Student: The target is a knottin scorpion toxin-like domain-containing protein from asterids: MNPSIMKMFTAMLLVAMCLMANEIGGPMVEARTCETRSHKFKGTCFSDTNCANVCHSEGFPDGKCRGFRRRCFCTRPC

The starting binder is an antibody Fv, numbered sequentially along each chain: VH: QVQLVQSGAEVKKPGASVKVSCKAFGYTFTDHEIHWVRQAPGQGLEWVGWINPESGNTNYAQKFQGRVTMTRDTSISTAYMELSRLRSDDTAVYYCARAVGTQKPFNIWGQGTMVTVSS VL: DIQMTQSPSSVSASVGDRVTIACRASESILHYLNWYQQRPGKAPQLLIYAARFLQSGVPSRFSGSGSGTDFTLTINSLQPEDFATYYCQQSLNLPFTFGGGTKLEIK

This is the structural model for those sequences.
Amino acid sequence: MNPSIMKMFTAMLLVAMCLMANEIGGPMVEARTCETRSHKFKGTCFSDTNCANVCHSEGFPDGKCRGFRRRCFCTRPC
Amino acid sequence: QVQLVQSGAEVKKPGASVKVSCKAFGYTFTDHEIHWVRQAPGQGLEWVGWINPESGNTNYAQKFQGRVTMTRDTSISTAYMELSRLRSDDTAVYYCARAVGTQKPFNIWGQGTMVTVSS
Amino acid sequence: DIQMTQSPSSVSASVGDRVTIACRASESILHYLNWYQQRPGKAPQLLIYAARFLQSGVPSRFSGSGSGTDFTLTINSLQPEDFATYYCQQSLNLPFTFGGGTKLEIK
């Protein structure tokens, strides 16, 4: 590949990232997800939506079913 | 960095088709849905449809059914939206966006692709 | 389809003001309500999700509340960078639908 073309492509990507960085929240870095087991969810967790709804009542923005035991875990960015 | 980068602006005549690309960077492309949203000049946001990049499954808003096709190429982390039989009221900026979790917020948006349809 | 109605369609306010924007769903969407900010010529950006949780990096002067059908976005102590258009969006059922937008203008 021509080095001049590669430099231009790289520069275009950097400009795009800089334009996004000047908006709300700055550059988007993938946040870690922190999990804790739901204490309100009862029974076996088969629906991520049902888990998330219970987790919302526990003050978490989301939730998901995990593991072969199918437990509800409440999730938040950390 | 997590970002979505879209293809450049398009000018089309009525009856033609357009295919817009949306390349993902900085995350595992197949982990999250890609949604497409459009905005006519001076107007609000309109949902077009979505694709699951892992399975290729799609769902389209009724008004676009039969005219829109959403695809992806997982080897290059790229989603596509093709809109056919274009008419002047399809003139809009077309955005791709990543939806996450069960709440499905669109937490990353592409920069948008202007599609102009004029005779 | 679930219709989302925003009010007002526009608001004129001064720096330092408190502004509230309402969003109503035509049927219950529980807490599946997201808010976006769009500055002129830019893509929308996520502000609030699941009715009340701030996206990372969003200033604490923004808050969201509500559940069911009635939702509110509040901006405390308006700053110059907050003059933009705001959209609510339901994410409970396909097709996802947006409110008509609220344009926040400086006065």
């Amino acid at each position: 590949m021509n080095p001049s073309i590669m430099k231009m492509f790289t520069a275009m990507l950097l400009v795009a990232m800089c334009l996004m960085a000047n908006e709300i929240g700055g550059p988007m870095v993938e946040a870690r997800t922190c999990e804790t087991r739901s204490h309100k969810f009862k029974g076996t967790c088969f629906s991520d939506t049902n888990c998330a709804n219970v987790c919302h009542s526990e003050g978490f923005p989301d939730g998901k079913c995990r593991g072969f035991r199918r437990r509800c875990f409440c999730t938040r960015p950390c | 960095q997590v970002q979505l980068v879209q293809s450049g602006a398009e000018v089309k005549k009525p009856g033609a088709s357009v295919k817009v690309s949306c390349k993902a960077f900085g995350y595992t492309f197949t982990d999250h849905e890609i949604h497409w949203v459009r905005q006519a000049p001076g107007q609000g946001l309109e949902w077009v449809g979505w694709i699951n990049p892992e399975s290729g499954n799609t769902n389209y808003a009724q008004k676009f059914q039969g005219r829109v096709t959403m695809t992806r190429d997982t080897s290059i982390s790229t989603a596509y939206m093709e809109l056919s039989r274009l008419r002047s009221d399809d003139t809009a900026v077309y955005y791709c966006a990543r939806a996450v979790g069960t709440q499905k917020p669109f937490n990353i948006w592409g920069q948008g692709t202007m599609v102009t349809v004029s005779s | 389809d679930i219709q989302m109605t925003q009010s007002p369609s526009s608001v004129s306010a001064s720096v330092g003001d408190r502004v509230t924007i309402a969003c109503r769903a035509s049927e219950s969407i529980l807490h599946y309500l997201n808010w976006y900010q769009q500055r002129p010529g830019k893509a929308p950006q996520l502000l609030i999700y699941a009715a009340r949780f701030l996206q990372s990096g969003v200033p604490s002067r923004f808050s969201g509340s509500g559940s069911g059908t009635d939702f509110t976005l509040t901006i405390n102590s308006l700053q110059p960078e907050d003059f933009a258009t705001y959209y609510c969006q339901q994410s409970l059922n396909l097709p996802f639908t947006f409110g008509g937008g609220t344009k926040l203008e400086i006065k």

Where do they meet?

Tutor: Heavy CDR3 and light CDR1 and CDR2 face the target's helix around Ala52, Asn53 and His56, and the following stretch from Gly59 to Asp62. Framework residues reach target Ile24 and Met28, while heavy Arg98 pairs with target Glu30. None of these binders has been made or assayed; structures and outcomes alike are computed.

Student: What does light F53K do?

Tutor: The calculation strongly disfavors it. Light Phe53, in CDR2, lies against target Gly59, Phe60 and Pro61; with lysine, no reliable binding pose emerges. A flexible, charged side chain probably suits this nonpolar patch poorly.

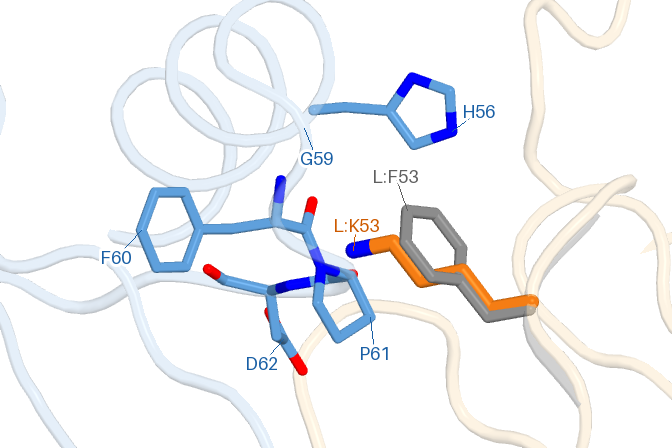
Light F53K overlaid on the earlier pose, with the old side chain gray, the new one orange, and target residues including Phe60 and Pro61 blue. Only one of the repeated predictions is pictured each time, with dashes for its possible hydrogen bonds; a bond that most other predictions lack is treated as absent in the text.

Student: And heavy Y27R and T102I with light H31N?

Tutor: This candidate is strongly disfavored and cannot be placed confidently. Heavy Thr102, in CDR3, touches target Ala52 and hydrogen-bonds to Asp62 through both backbone and side chain; isoleucine lacks its hydroxyl. But light His31 also rests on target Asn53 and His56, and heavy Tyr27 grazes target Glu30, so the cause is unresolved.

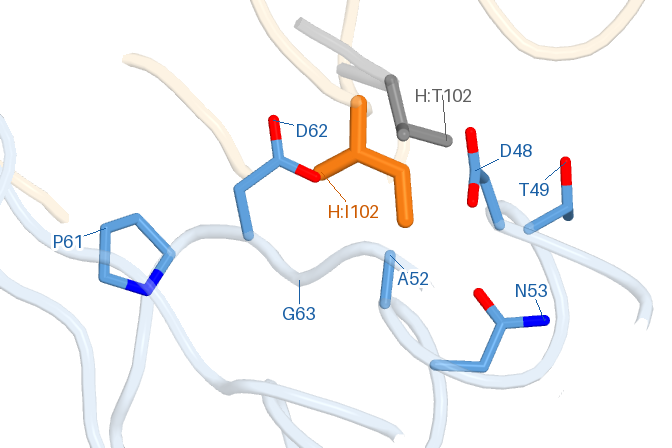
Heavy T102I overlaid near target Ala52 and Asp62.

Student: What about heavy Q103T with light R52I?

Tutor: The pair is favored and becomes the best design so far. Heavy Gln103 hydrogen-bonds to the target backbone at Pro61, and light Arg52 does so at His56. The new threonine has no steady contact, the isoleucine only brushes target His56, and heavy Val2 loses its packing on target Met28. These losses don't explain the gain.

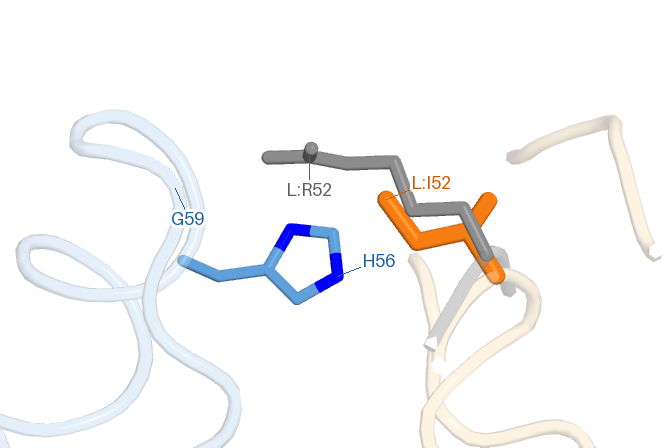
Light R52I beside target His56 and Gly59.

Student: Building on that, what does light Y32F do?

Tutor: It is strongly disfavored. Light Tyr32, in CDR1, touches and hydrogen-bonds to target Asn53, and phenylalanine leaves the pose uncertain. The hydroxyl may matter with this particular set of neighbors.

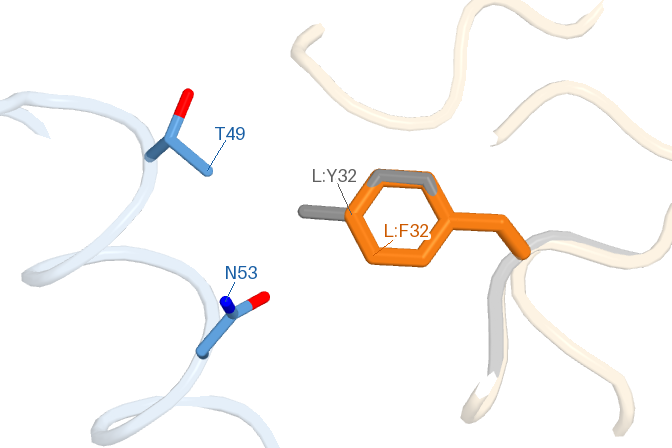
Light Y32F overlaid near target Thr49 and Asn53.

Student: How about heavy T102A with light F53M and S56N?

Tutor: They are heavily disfavored, with no dependable pose. Alanine removes the hydroxyl that bonds to target Asp62, and methionine replaces the ring on target Phe60 and Pro61. Light Ser56 only skims target Gly25, making it a less likely cause, though no mutation is isolated.

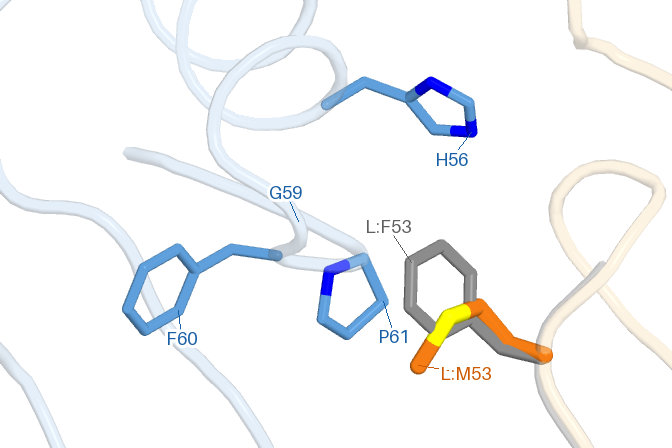
Light F53M overlaid near target Phe60 and Pro61.

Student: And heavy T102S with light Y49R and I52P?

Tutor: Again the candidate is strongly disfavored and its placement unclear. Serine keeps the hydroxyl but loses a methyl group, perhaps weakening packing on target Thr49 and Ala52. Arginine puts a charge where the framework's light Tyr49 meets target Pro61, and proline could distort light CDR2.

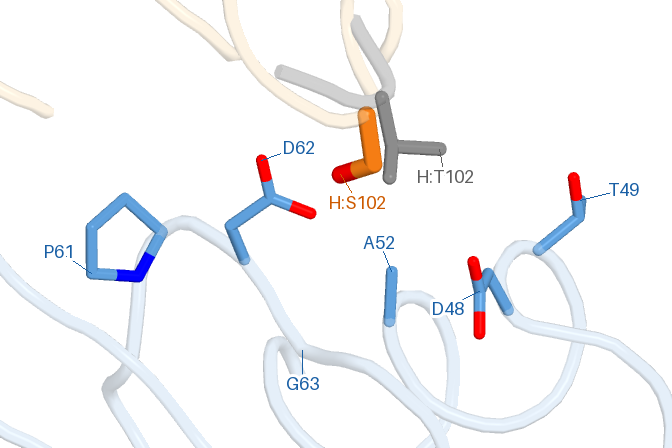
Heavy T102S overlaid near target Thr49, Ala52 and Asp62.

Student: What happens with light Y49K and F53M?

Tutor: The calculation disfavors them by a wide margin. Both aromatic rings that meet target Pro61 disappear, and no convincing pose remains. Aromatic faces pack well against proline, which these flexible chains may not reproduce.

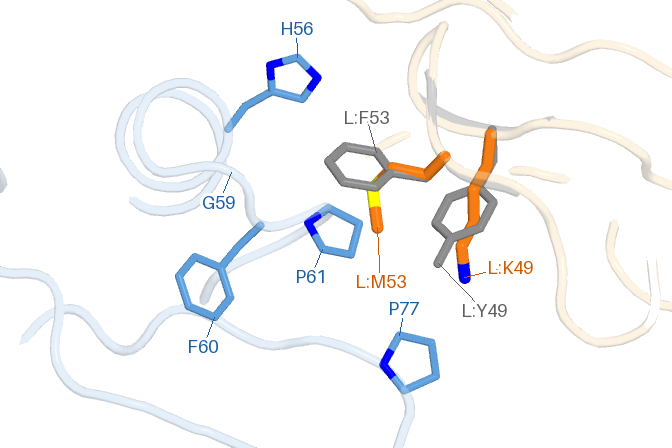
Light F53M and Y49K overlaid near target Phe60, Pro61 and Pro77.

Student: What about heavy P105R?

Tutor: It is disfavored. Heavy Pro105, in CDR3, has no steady target contact, whereas arginine forms a salt bridge with target Asp62. Meanwhile, heavy Thr102 trades packing on target Thr49 for Asp62. Here the bridge may not repay the cost of altering the loop.

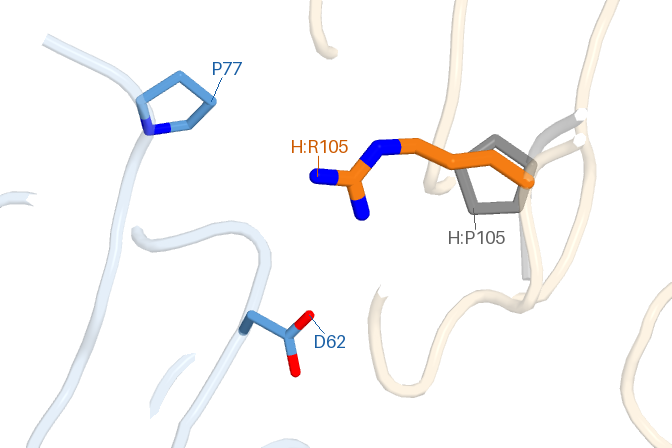
Heavy P105R with target Asp62 and Pro77.

Student: And light H31R?

Tutor: This mutation is strongly disfavored. Histidine sits against target Asn53 and His56, while arginine yields no trustworthy pose. Perhaps the longer side chain is hard to accommodate in these surroundings.

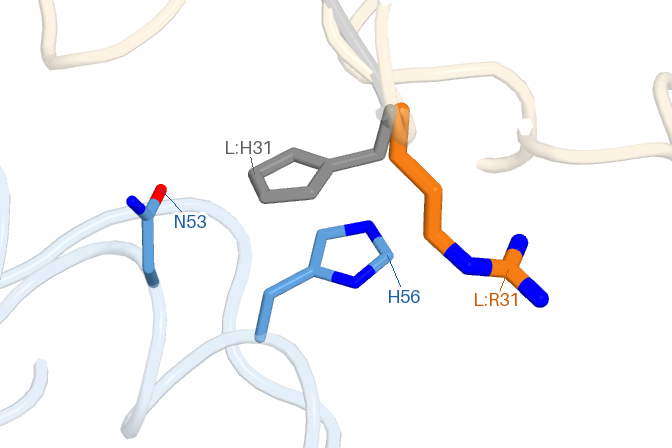
Light H31R overlaid near target Asn53 and His56.

Student: How do heavy G101P and T102I fare with light F53R?

Tutor: They are sharply disfavored, and the pose is unresolved. Proline stiffens CDR3 where glycine grazes target Asp62, isoleucine removes the hydroxyl bonded to that aspartate, and arginine brings charge to target Phe60 and Pro61. Any could contribute.

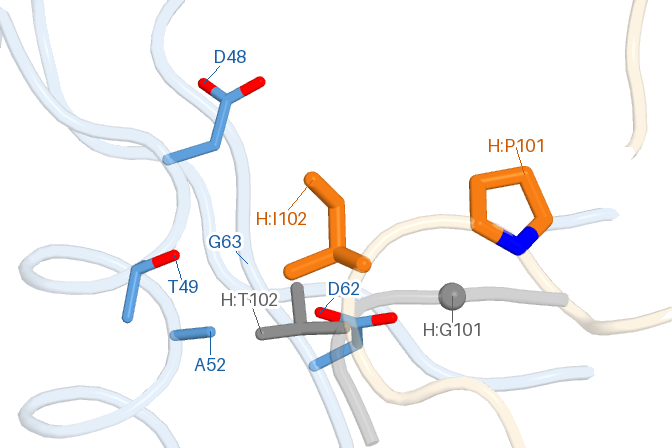
Heavy T102I and G101P overlaid near target Ala52 and Asp62.

Student: What about heavy R98Y with light L30F and Y49V?

Tutor: The calculation strongly disfavors this candidate and cannot place it reliably. Tyrosine cannot keep the salt bridge to target Glu30, valine offers target Pro61 less surface, and phenylalanine adds bulk where leucine brushes target Asn53. Their effects cannot be separated.

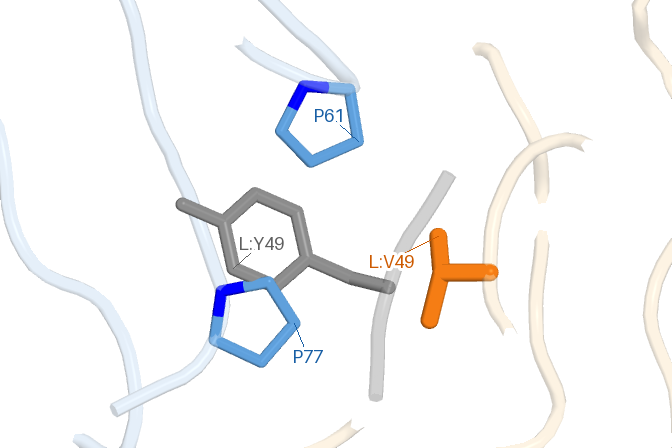
Light Y49V with target Pro61 and Pro77.

Student: And heavy P105R with light H31R and Y32F?

Tutor: Together they are favored, giving a new best design so far, although each alone is disfavored. Heavy Arg105 forms its salt bridge with target Asp62. Light Arg31 leaves target Asn53 but keeps touching His56 and bonds to its backbone. Light Phe32 gives up the bond to target Asn53 and lies across Thr49, Ala52 and His56.

Nearby, heavy Thr102 swaps its side-chain bond to target Asp62 for one to the Gly63 backbone, and light Ala50 loses its bond to target His56. The mutations seem to support a rearrangement that none achieves singly.

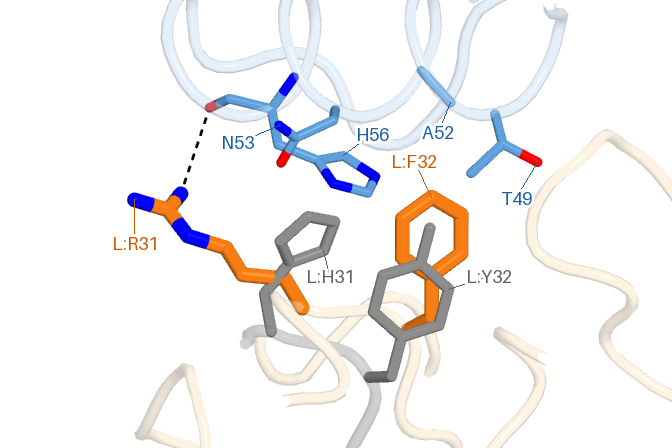
Light Y32F and H31R with target Thr49, Ala52, Asn53 and His56.

Student: With those carried forward, what does heavy N57E do?

Tutor: The calculation is essentially indifferent, so it isn't kept. Neither side chain at this CDR2 position makes lasting contact with the target.

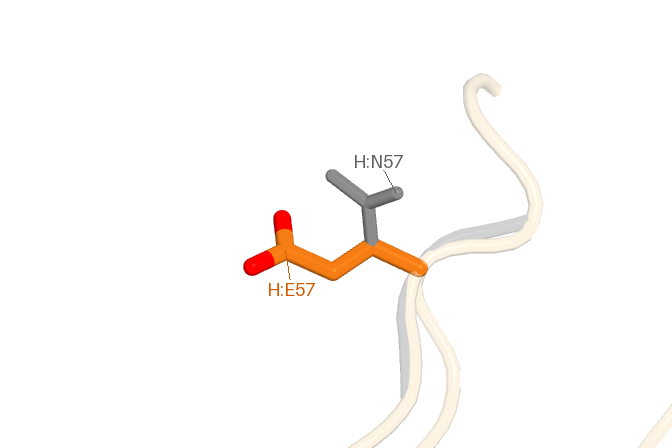
Heavy N57E, with the old binder overlaid on the new pose and no target residue close by.

Student: And light N93G?

Tutor: It is strongly disfavored. Neither residue at this CDR3 position steadily touches the target, yet heavy Thr103 loses the packing it has by now gained on target Asp62. Glycine might loosen the loops, but direct contacts don't explain the size of the drop.

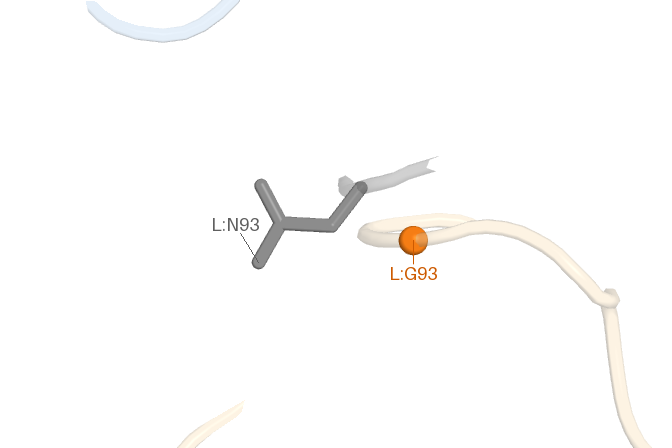
Light N93G, with no target residue near enough to draw.

Student: What about light F96L?

Tutor: This mutation is favored and joins the best design so far. Neither residue has a steady target contact, so the reason is unclear. This CDR3 position usually lies between the heavy and light chains, where leucine might adjust their fit.

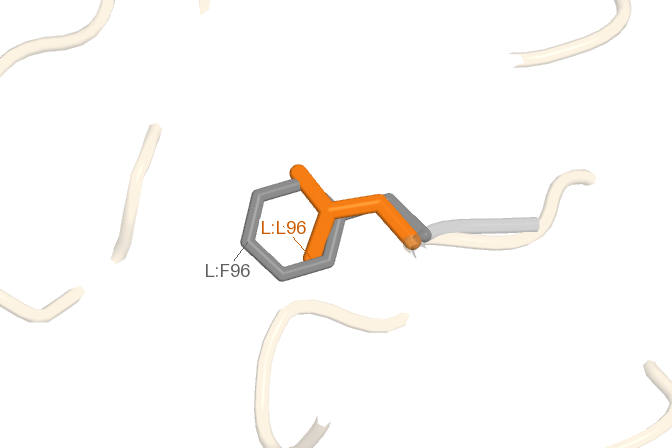
Light F96L, with no target residue in view.

Student: How does heavy T102Y fare?

Tutor: It is heavily disfavored. Threonine fits against target Asp48 and Ala52 while bonding to Asp62 and Gly63. Tyrosine gives no credible pose, probably because its ring is too large.

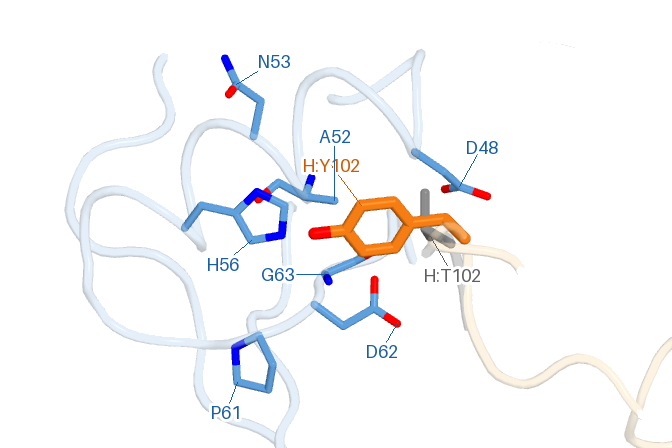
Heavy T102Y overlaid near target Asp48, Ala52, Asp62 and Gly63.

Student: And heavy T102H?

Tutor: The calculation strongly disfavors it too. Histidine keeps the contact with target Asp48 and the backbone bond to Asp62, and adds hydrogen bonds to Thr49. However, it loses target Ala52 and Gly63, and heavy Thr103 loses a bond to target Asp62. The new bonds apparently cannot replace threonine's compact fit.

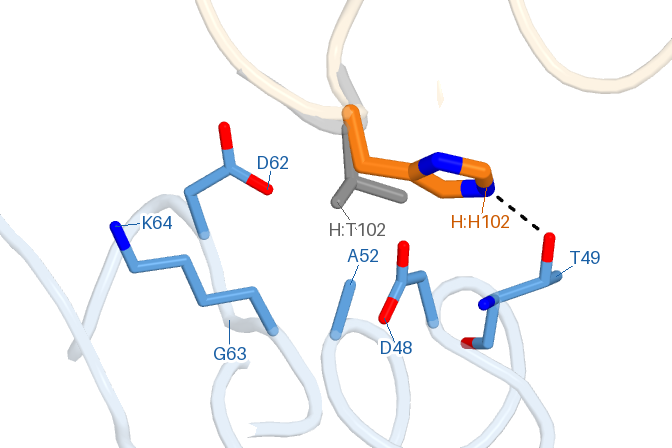
Heavy T102H with target Asp48, Thr49, Ala52, Asp62 and Gly63.

Student: Which design is best overall?

Tutor: The one carrying heavy Q103T and P105R with light H31R, Y32F, R52I and F96L. It is strongly favored over the start, and its interface is confidently predicted: VH: QVQLVQSGAEVKKPGASVKVSCKAFGYTFTDHEIHWVRQAPGQGLEWVGWINPESGNTNYAQKFQGRVTMTRDTSISTAYMELSRLRSDDTAVYYCARAVGTTKRFNIWGQGTMVTVSS VL: DIQMTQSPSSVSASVGDRVTIACRASESILRFLNWYQQRPGKAPQLLIYAAIFLQSGVPSRFSGSGSGTDFTLTINSLQPEDFATYYCQQSLNLPLTFGGGTKLEIK

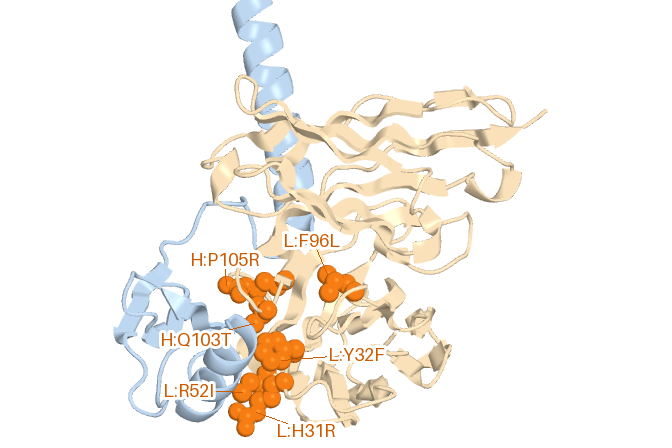
The final complex, with the target pale blue, the binder pale orange and side chains differing from the start as orange spheres.

Student: So what does this target want from a binder?

Tutor: The predictions favor compact, hydroxyl-bearing heavy Thr102 between the target's helix and strand, and aromatic light Tyr49 and Phe53 on target Pro61, though only the latter ring is changed in isolation. They favor light Arg31 and Phe32 on the helix together with heavy Arg105 at target Asp62, as a set. The best model also has heavy Thr103 bonding to that aspartate, heavy Arg98 paired with target Glu30, and framework contacts on target Ile24 and Met28.

Away from the target, the predictions prefer leucine to phenylalanine at light 96, and asparagine to glycine at light 93. At the interface, they argue against bulky rings at heavy 102, positive charge in place of the aromatics on target Pro61, and taking one member of a cooperating set alone.